# Reading a nanobody interface on KefF

An aspartate sits in a loop just past a helix rich in alanine, offering a charged group beside a largely nonpolar surface. It belongs to our target, KefF, the ancillary protein of a K+/H+ antiporter, and our binder is a nanobody. Nothing here is measured: structures and outcomes alike are computed predictions.

Target sequence: MKNILVLFSHPKFEKSRANVILVDKIKDKEGVTFHDLYERYPDFNIDVDAEKALMSAHDIIIFHHPFYWYSCPPLMKQWIDVVLEFGWAYGPNGTALQSKKCLNVITTGGSRELYCSQGSNSYSVTEFLRPFEQTANLCGMQYLPPFAVMGTHRIPIEELHAYAEQYDRLLDVLQQNLKRADVRGFSFINDIPQLQTTDKI

Starting nanobody: QVQLQESGGGLVQAGGSLRLSCVASGRITDSNAMVWFRQAPGKERKFVAAILYKKTYYAESVKGRFTISRDNAKNTVHLQMNSLKPEDTAVYYCHSYDSRTGGAYWGKGTQVTVSS

Predicted starting complex, target first:
Amino acid sequence: MKNILVLFSHPKFEKSRANVILVDKIKDKEGVTFHDLYERYPDFNIDVDAEKALMSAHDIIIFHHPFYWYSCPPLMKQWIDVVLEFGWAYGPNGTALQSKKCLNVITTGGSRELYCSQGSNSYSVTEFLRPFEQTANLCGMQYLPPFAVMGTHRIPIEELHAYAEQYDRLLDVLQQNLKRADVRGFSFINDIPQLQTTDKI
Amino acid sequence: QVQLQESGGGLVQAGGSLRLSCVASGRITDSNAMVWFRQAPGKERKFVAAILYKKTYYAESVKGRFTISRDNAKNTVHLQMNSLKPEDTAVYYCHSYDSRTGGAYWGKGTQVTVSS
Repeated sequence: MKNILVLFSHPKFEKSRANVILVDKIKDKEGVTFHDLYERYPDFNIDVDAEKALMSAHDIIIFHHPFYWYSCPPLMKQWIDVVLEFGWAYGPNGTALQSKKCLNVITTGGSRELYCSQGSNSYSVTEFLRPFEQTANLCGMQYLPPFAVMGTHRIPIEELHAYAEQYDRLLDVLQQNLKRADVRGFSFINDIPQLQTTDKI
Repeated sequence: QVQLQESGGGLVQAGGSLRLSCVASGRITDSNAMVWFRQAPGKERKFVAAILYKKTYYAESVKGRFTISRDNAKNTVHLQMNSLKPEDTAVYYCHSYDSRTGGAYWGKGTQVTVSS
């Protein structure tokens, strides 16, 4: 069974209806390490060696964050900038992350239709996440499609709980060694058959 | 607050064996990521081995020679080092992360010296 590291980054977590529900569902799950970056590093003084230790003890890395300004909160960017070092994560002898899987888990107030060439945001979520994808590729990780919780400004709380159940199932599937072929052709990992539960069949 | 104390280092000839121990002052459970790092003089710390739940992880340079194990009843993690090489010479550090509290701790290290 694979170990999952959830790198959680939210500067105002307690005020996020969506993230409180999602995190509460998964934070105590066996084989899942929930790592709250803003709680651990409110001053942005990241202990790089400690973060490398965490990365080394996990098979799957999840960047879980709100989709702030089409990207992530600044502490997650700081984490990426200082933890993913030359000669460790990439470059000569930089093989520490080879073959690990990674993906983004994002929350956004907007709906899926806003993220296309005809929508107000002009680009898909996948296109906005290209920097994460390329970062993963440079480090030799297998980048998977994102899990997206969308419409969080407007959807009812019952739908947020449904997303949380889907997130829990995603973690089960990832722990059972989800293959890259299983996600081929999907823009969102939400949509793979393995996440479509018996209550939909 | 957890304190970590490494022991078992020393001088050994190439091809020999050593067993390192890391004793924690607080409770260790399977949810603690326990990691060994090493640091050669003038070099950065490098990952050696880790244990989390029932899985173990090894750097390629030590795979097949080193074995990490844990005894939660004694709050202890071990690193069995066999077929030691001069390039294994370093200070070995124990590191603990507790996902329930977010606490992360480093030991003070133990010296391993492998002579040819």

Numbering runs sequentially along each chain, without an antibody scheme. Each mutant is made from the incumbent, the best design so far, and compared with it.

## 1. Asn32Thr

The binder's Asn32, in CDR1, has no lasting contact with the target. Is Asn32Thr worth synthesizing for tighter binding?

Result: No, it is predicted to bind worse. The mutant cannot be placed reliably on the target, which the contacts do not explain.

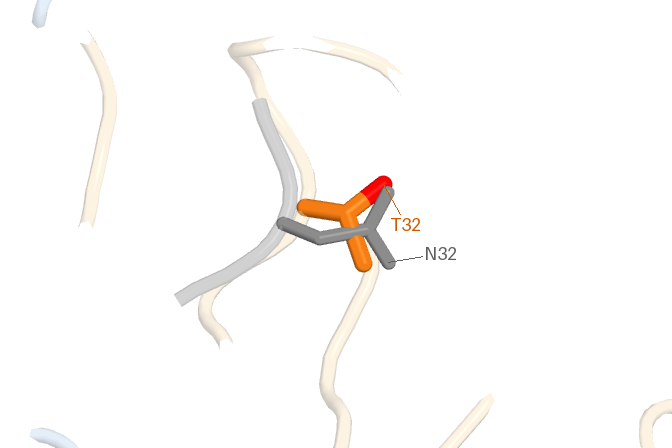
Asn32Thr, with no target residue near enough to draw; close-ups show old side chains in gray, new ones in orange and target residues in blue. In every panel, a dashed line is a polar contact in that particular model; the text counts only contacts that most of the models share.

## 2. Ser99Thr

In CDR3, Ser99 rests against Thr33 on a target strand. Would ordering Ser99Thr give us a better binder?

Result: Yes, a better binder is predicted, and this becomes the incumbent. Thr99 keeps the contact, while the binder's Arg100 gains hydrogen bonds to the backbone of target Asp28 and Val32. The binder's Tyr97 loses its packing against target His35. The branched threonine may steady the loop and so position the arginine.

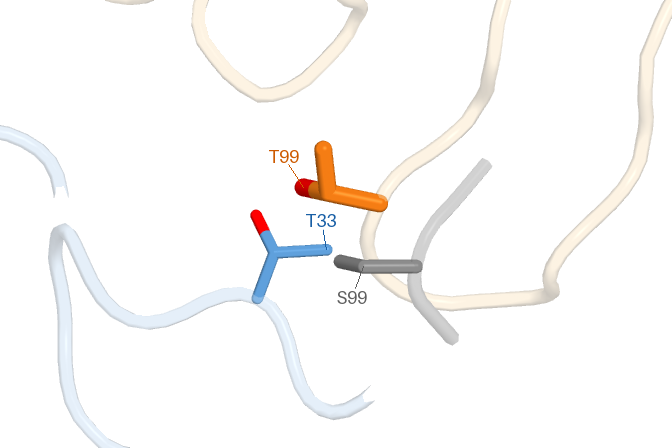
Ser99Thr beside target Thr33.

## 3. Ala50Val + Lys55Pro

In CDR2, Ala50 touches target Ala57, and Lys55 forms a salt bridge with target Asp59, close to the like charge of target Lys2. How does this pair of edits change binding?

Result: It sharply erodes predicted binding, leaving no trustworthy pose. Proline cannot make the salt bridge and valine may crowd the helix, but either could be responsible.

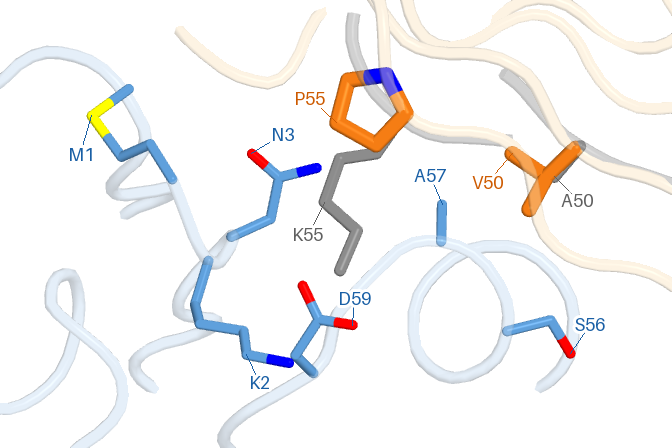
Ala50Val + Lys55Pro laid onto the incumbent's pose, near target Lys2, Ala57 and Asp59.

## 4. Ala33Val + Leu52Trp

Ala33 in CDR1 only grazes target Ala57. Leu52 in CDR2 lies against target Asn3 and His58, and its backbone hydrogen-bonds to Asn3. Is this mutant worth making?

Result: No, it is expected to bind far worse, and its placement is uncertain. Tryptophan may be too bulky for the leucine's space, though the valine is not tested alone.

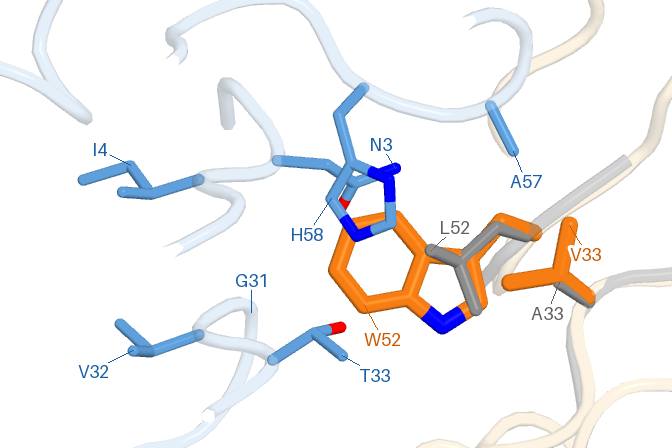
Ala33Val + Leu52Trp laid onto the incumbent's pose, near target Asn3, Ala57 and His58.

## 5. Tyr53Arg + Tyr57Leu

Both tyrosines belong to CDR2. Tyr53 leans on target Glu30 and Gly31. Tyr57 covers target Ala57, His58 and Asp59, and hydrogen-bonds to Asn3, Asp59 and the backbone of Ala57. Would this order bring a better binder?

Result: No, a much worse one is predicted, with no dependable pose. Both rings are gone, and leucine has no hydroxyl for hydrogen bonding; either loss could matter.

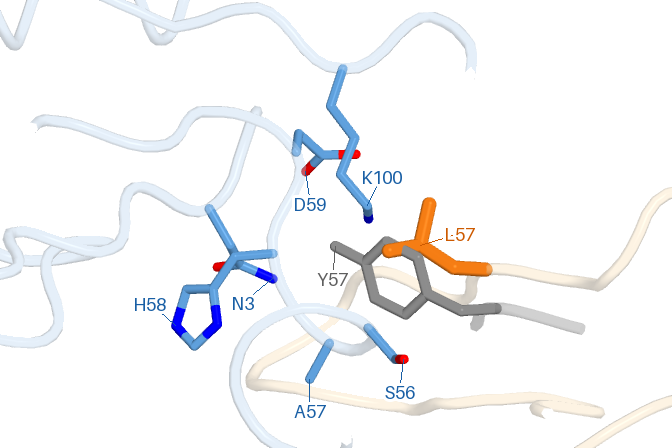
The Tyr57Leu edit near target Asn3, Ala57, His58 and Asp59.

## 6. Leu52Gln + Tyr53Arg

These CDR2 neighbors meet the target at Asn3 and His58, and at Glu30 and Gly31, respectively. What do two polar replacements do to binding?

Result: They greatly weaken predicted binding, and no convincing complex emerges. Arginine near a glutamate looks attractive, but flexible polar chains may be poor substitutes for the packing of leucine and tyrosine.

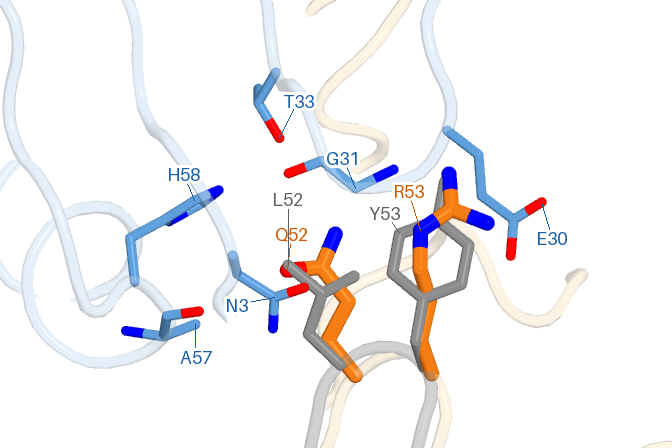
Leu52Gln + Tyr53Arg laid onto the incumbent's pose, near target Asn3, Glu30, Gly31 and His58.

## 7. Arg100Ser

Arg100 in CDR3 hydrogen-bonds to the backbone of target Asp28 and Val32. Is Arg100Ser worth synthesizing?

Result: No, the prediction is weaker binding. Ser100 holds no lasting contact, probably because it lacks arginine's reach to those backbone groups.

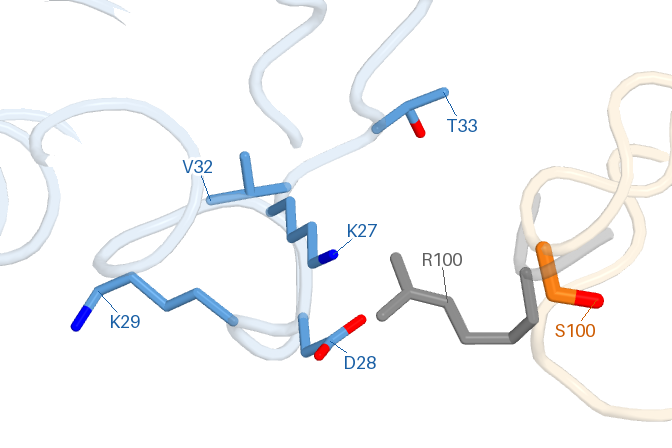
Arg100Ser near target Asp28, Lys29 and Val32.

## 8. Leu52Arg + Arg100Met

The binder's Leu52 sits against target Asn3 and His58, while its Arg100 bonds to the backbone of target Asp28 and Val32. Would ordering this pair improve on the incumbent?

Result: No, it is modelled as a far worse binder and has no reliable placement. Methionine is long but its side chain cannot donate hydrogen bonds, and arginine brings charge to a packed position. Both may contribute.

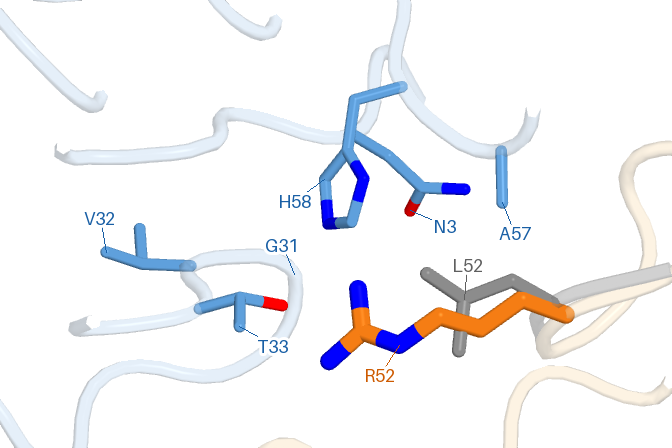
The Leu52Arg edit laid onto the incumbent's pose, near target Asn3 and His58.

## 9. Leu52Ile + Tyr57Glu

In CDR2, Leu52 and Tyr57 both touch target Asn3 and His58, and the tyrosine also bonds to target Ala57 and Asp59. How does binding respond?

Result: Predicted binding falls steeply, and the pose is in doubt. Glutamate removes the ring and would put negative charge beside target Asp59. Isoleucine seems milder, but its different branching could also hurt.

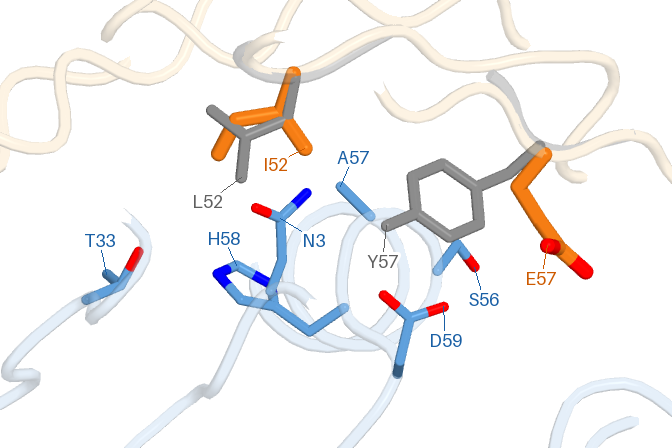
Leu52Ile + Tyr57Glu laid onto the incumbent's pose, near target Asn3, His58 and Asp59.

## 10. Leu52Ile + Tyr57Pro

The same two binder residues are edited, facing the target's Asn3 and its stretch from Ala57 to Asp59. Is the proline version worth making?

Result: No, it too is expected to bind far worse, without a credible pose. Proline offers neither an aromatic face nor a hydroxyl and may distort the backbone. The isoleucine's share remains unknown.

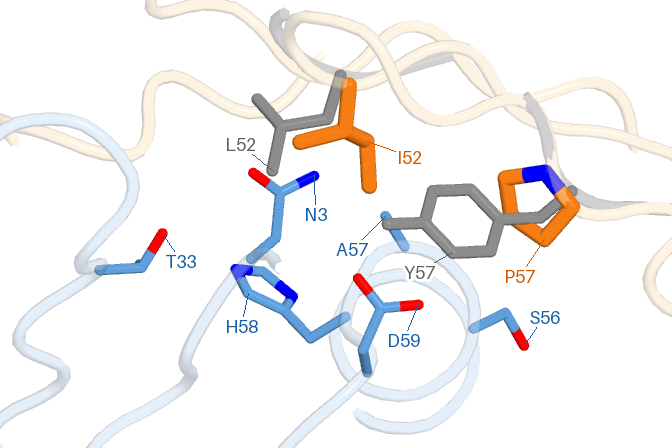
Leu52Ile + Tyr57Pro laid onto the incumbent's pose, near target Asn3, Ala57 and Asp59.

## 11. Thr99Tyr + Ala104Asp

Within CDR3, Thr99 touches target Thr33, and Ala104 has no regular partner. Would this mutant be a better binder to order?

Result: No, a much poorer one is predicted, and its position on the target is unresolved. Tyrosine may overfill a spot that accepts serine and threonine, or aspartate may be unwelcome near the target's acidic residues.

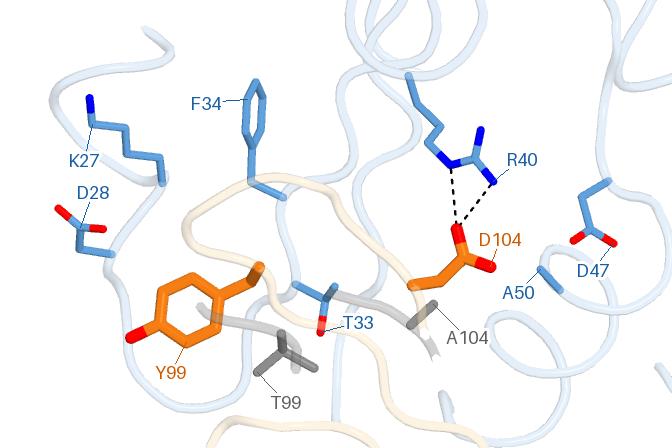
Thr99Tyr + Ala104Asp with target Asp28, Thr33 and Asp47.

## 12. Ala33Leu

The binder's Ala33 hardly reaches Ala57 on the target helix. What does Ala33Leu do to binding?

Result: It boosts predicted binding and joins Thr99 in the incumbent. Leu33 nestles against target Leu54 and Ala57, plausibly filling a nonpolar gap. The binder's Phe37 and Tyr57 pick up target Asp49 and Ser56, respectively, while its Ala50 and Lys55 lose packing against target Ala57 and Asp59.

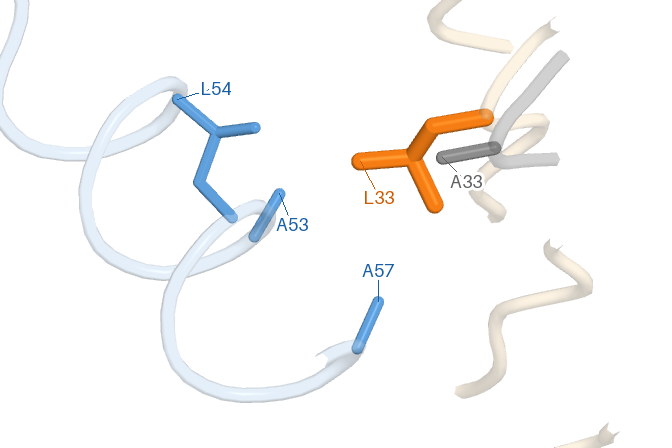
Ala33Leu against target Ala53, Leu54 and Ala57.

## 13. Tyr97Glu + Gly103Ala

In CDR3, Tyr97 now lies against target His35 and Leu54 and hydrogen-bonds to the histidine. Gly103 has no lasting contact. Is this mutant worth synthesizing?

Result: Yes, tighter binding is predicted, and both edits are carried forward. Glu97 retains only the contact with target Leu54, and Ala103 gains none, so contacts do not explain the improvement. Alanine might stiffen the loop, but neither edit can be credited alone.

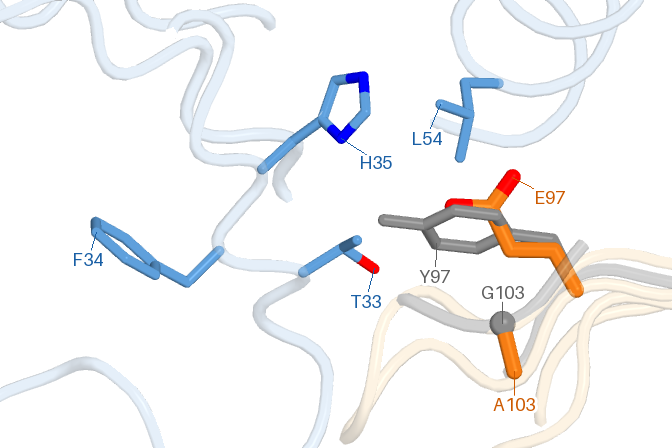
Tyr97Glu + Gly103Ala near target His35 and Leu54.

## 14. Arg100Leu

The binder's Arg100 now rests on target Asp28 and hydrogen-bonds to its backbone. Would ordering Arg100Leu give us a better binder?

Result: No, a far worse one is expected. Leu100 makes no persistent contact, and the nanobody shifts on the target. Together with the serine mutant, this suggests that a long hydrogen-bond donor helps anchor the pose.

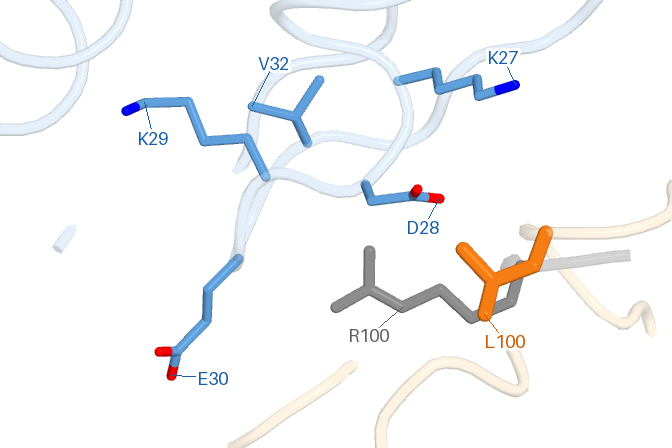
Arg100Leu near target Asp28, Lys29 and Val32.

## 15. Asn32Thr + Leu33Met

In CDR1, Asn32 still has no regular partner, while Leu33 touches target Leu54 and Ala57. How do these edits change binding?

Result: They strengthen predicted binding, giving a new incumbent. Met33 keeps both contacts and adds target Ala53, perhaps because its flexible chain follows the helix more closely. Thr32 stays out of contact. It did harm alone in the starting design, so methionine is the likelier contributor, though this is not isolated.

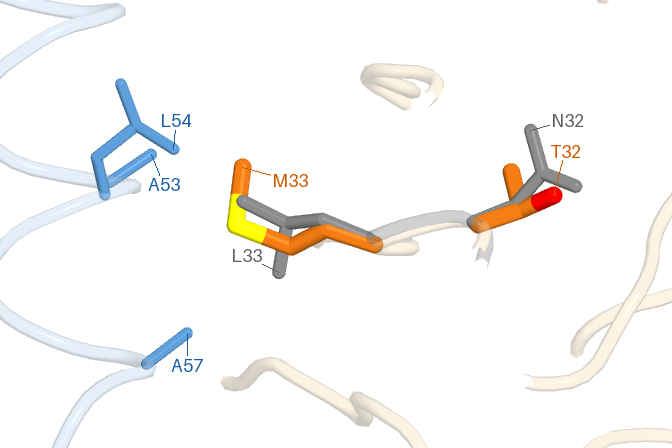
Asn32Thr + Leu33Met beside target Ala53, Leu54 and Ala57.

## 16. Tyr57Val

The binder's Tyr57 covers target Ser56, Ala57 and Asp59, with hydrogen bonds to Asn3, Asp59 and the Ala57 backbone. Is Tyr57Val worth making?

Result: No, it is predicted to bind worse. Val57 touches only target Ser56. The binder's Leu52 also loses target Asn3, and its Tyr53 loses target Glu30. New contacts, including a hydrogen bond from binder Trp106 to target Asp47, apparently do not compensate. The tyrosine seems to hold its CDR2 neighbors in place as well as making its own bonds.

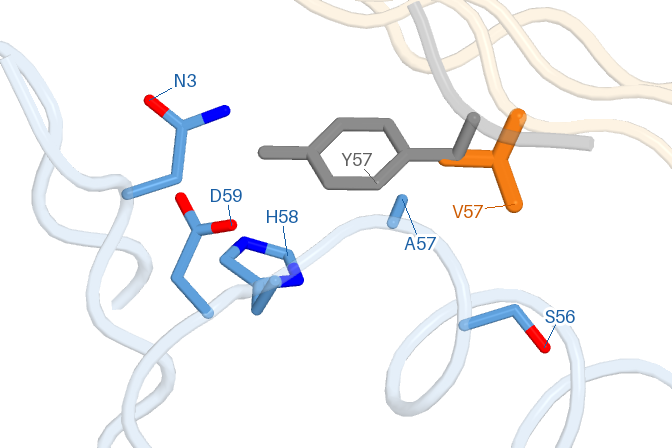
Tyr57Val near target Asn3, Ser56, Ala57 and Asp59.

## What does KefF want from a binder?

The best design is mutant 15, which carries Asn32Thr + Ala33Met + Tyr97Glu + Ser99Thr + Gly103Ala. It is predicted to bind far better than the start, with a confidently modelled interface.

Final nanobody: QVQLQESGGGLVQAGGSLRLSCVASGRITDSTMMVWFRQAPGKERKFVAAILYKKTYYAESVKGRFTISRDNAKNTVHLQMNSLKPEDTAVYYCHSEDTRTGAAYWGKGTQVTVSS

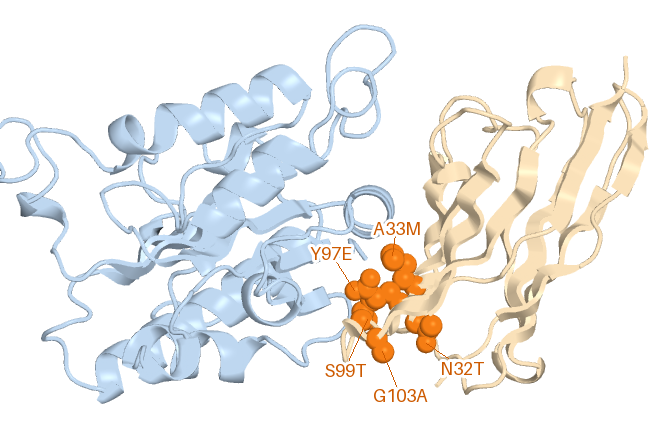
The final complex, with the target in pale blue, the binder in pale orange and the changed side chains as orange spheres.

The predictions favor nonpolar cover for the target helix. Leucine or methionine at binder position 33 meets target Leu54 and Ala57, while the binder's Val35, Phe37, Phe47 and Trp106, never edited, cover target Asp49, Ala53 and Ser56.

Around target Asn3 and Asp59, they favor tyrosine at binder position 57, with both ring and hydroxyl. The binder's Leu52, Tyr53 and salt-bridging Lys55 are also best kept, although they were changed only in paired edits.

In CDR3, they favor threonine at position 99 against target Thr33, and arginine at 100 to reach the backbone around target Asp28. The bond to target His35 appears dispensable, at least with Glu97 and Ala103 together.

The predictions argue against short or nonpolar replacements for Arg100 and against giving up Tyr57. More tentatively, they discourage bulk at binder position 99 and proline, extra bulk or new charge where CDR2 fits against the target.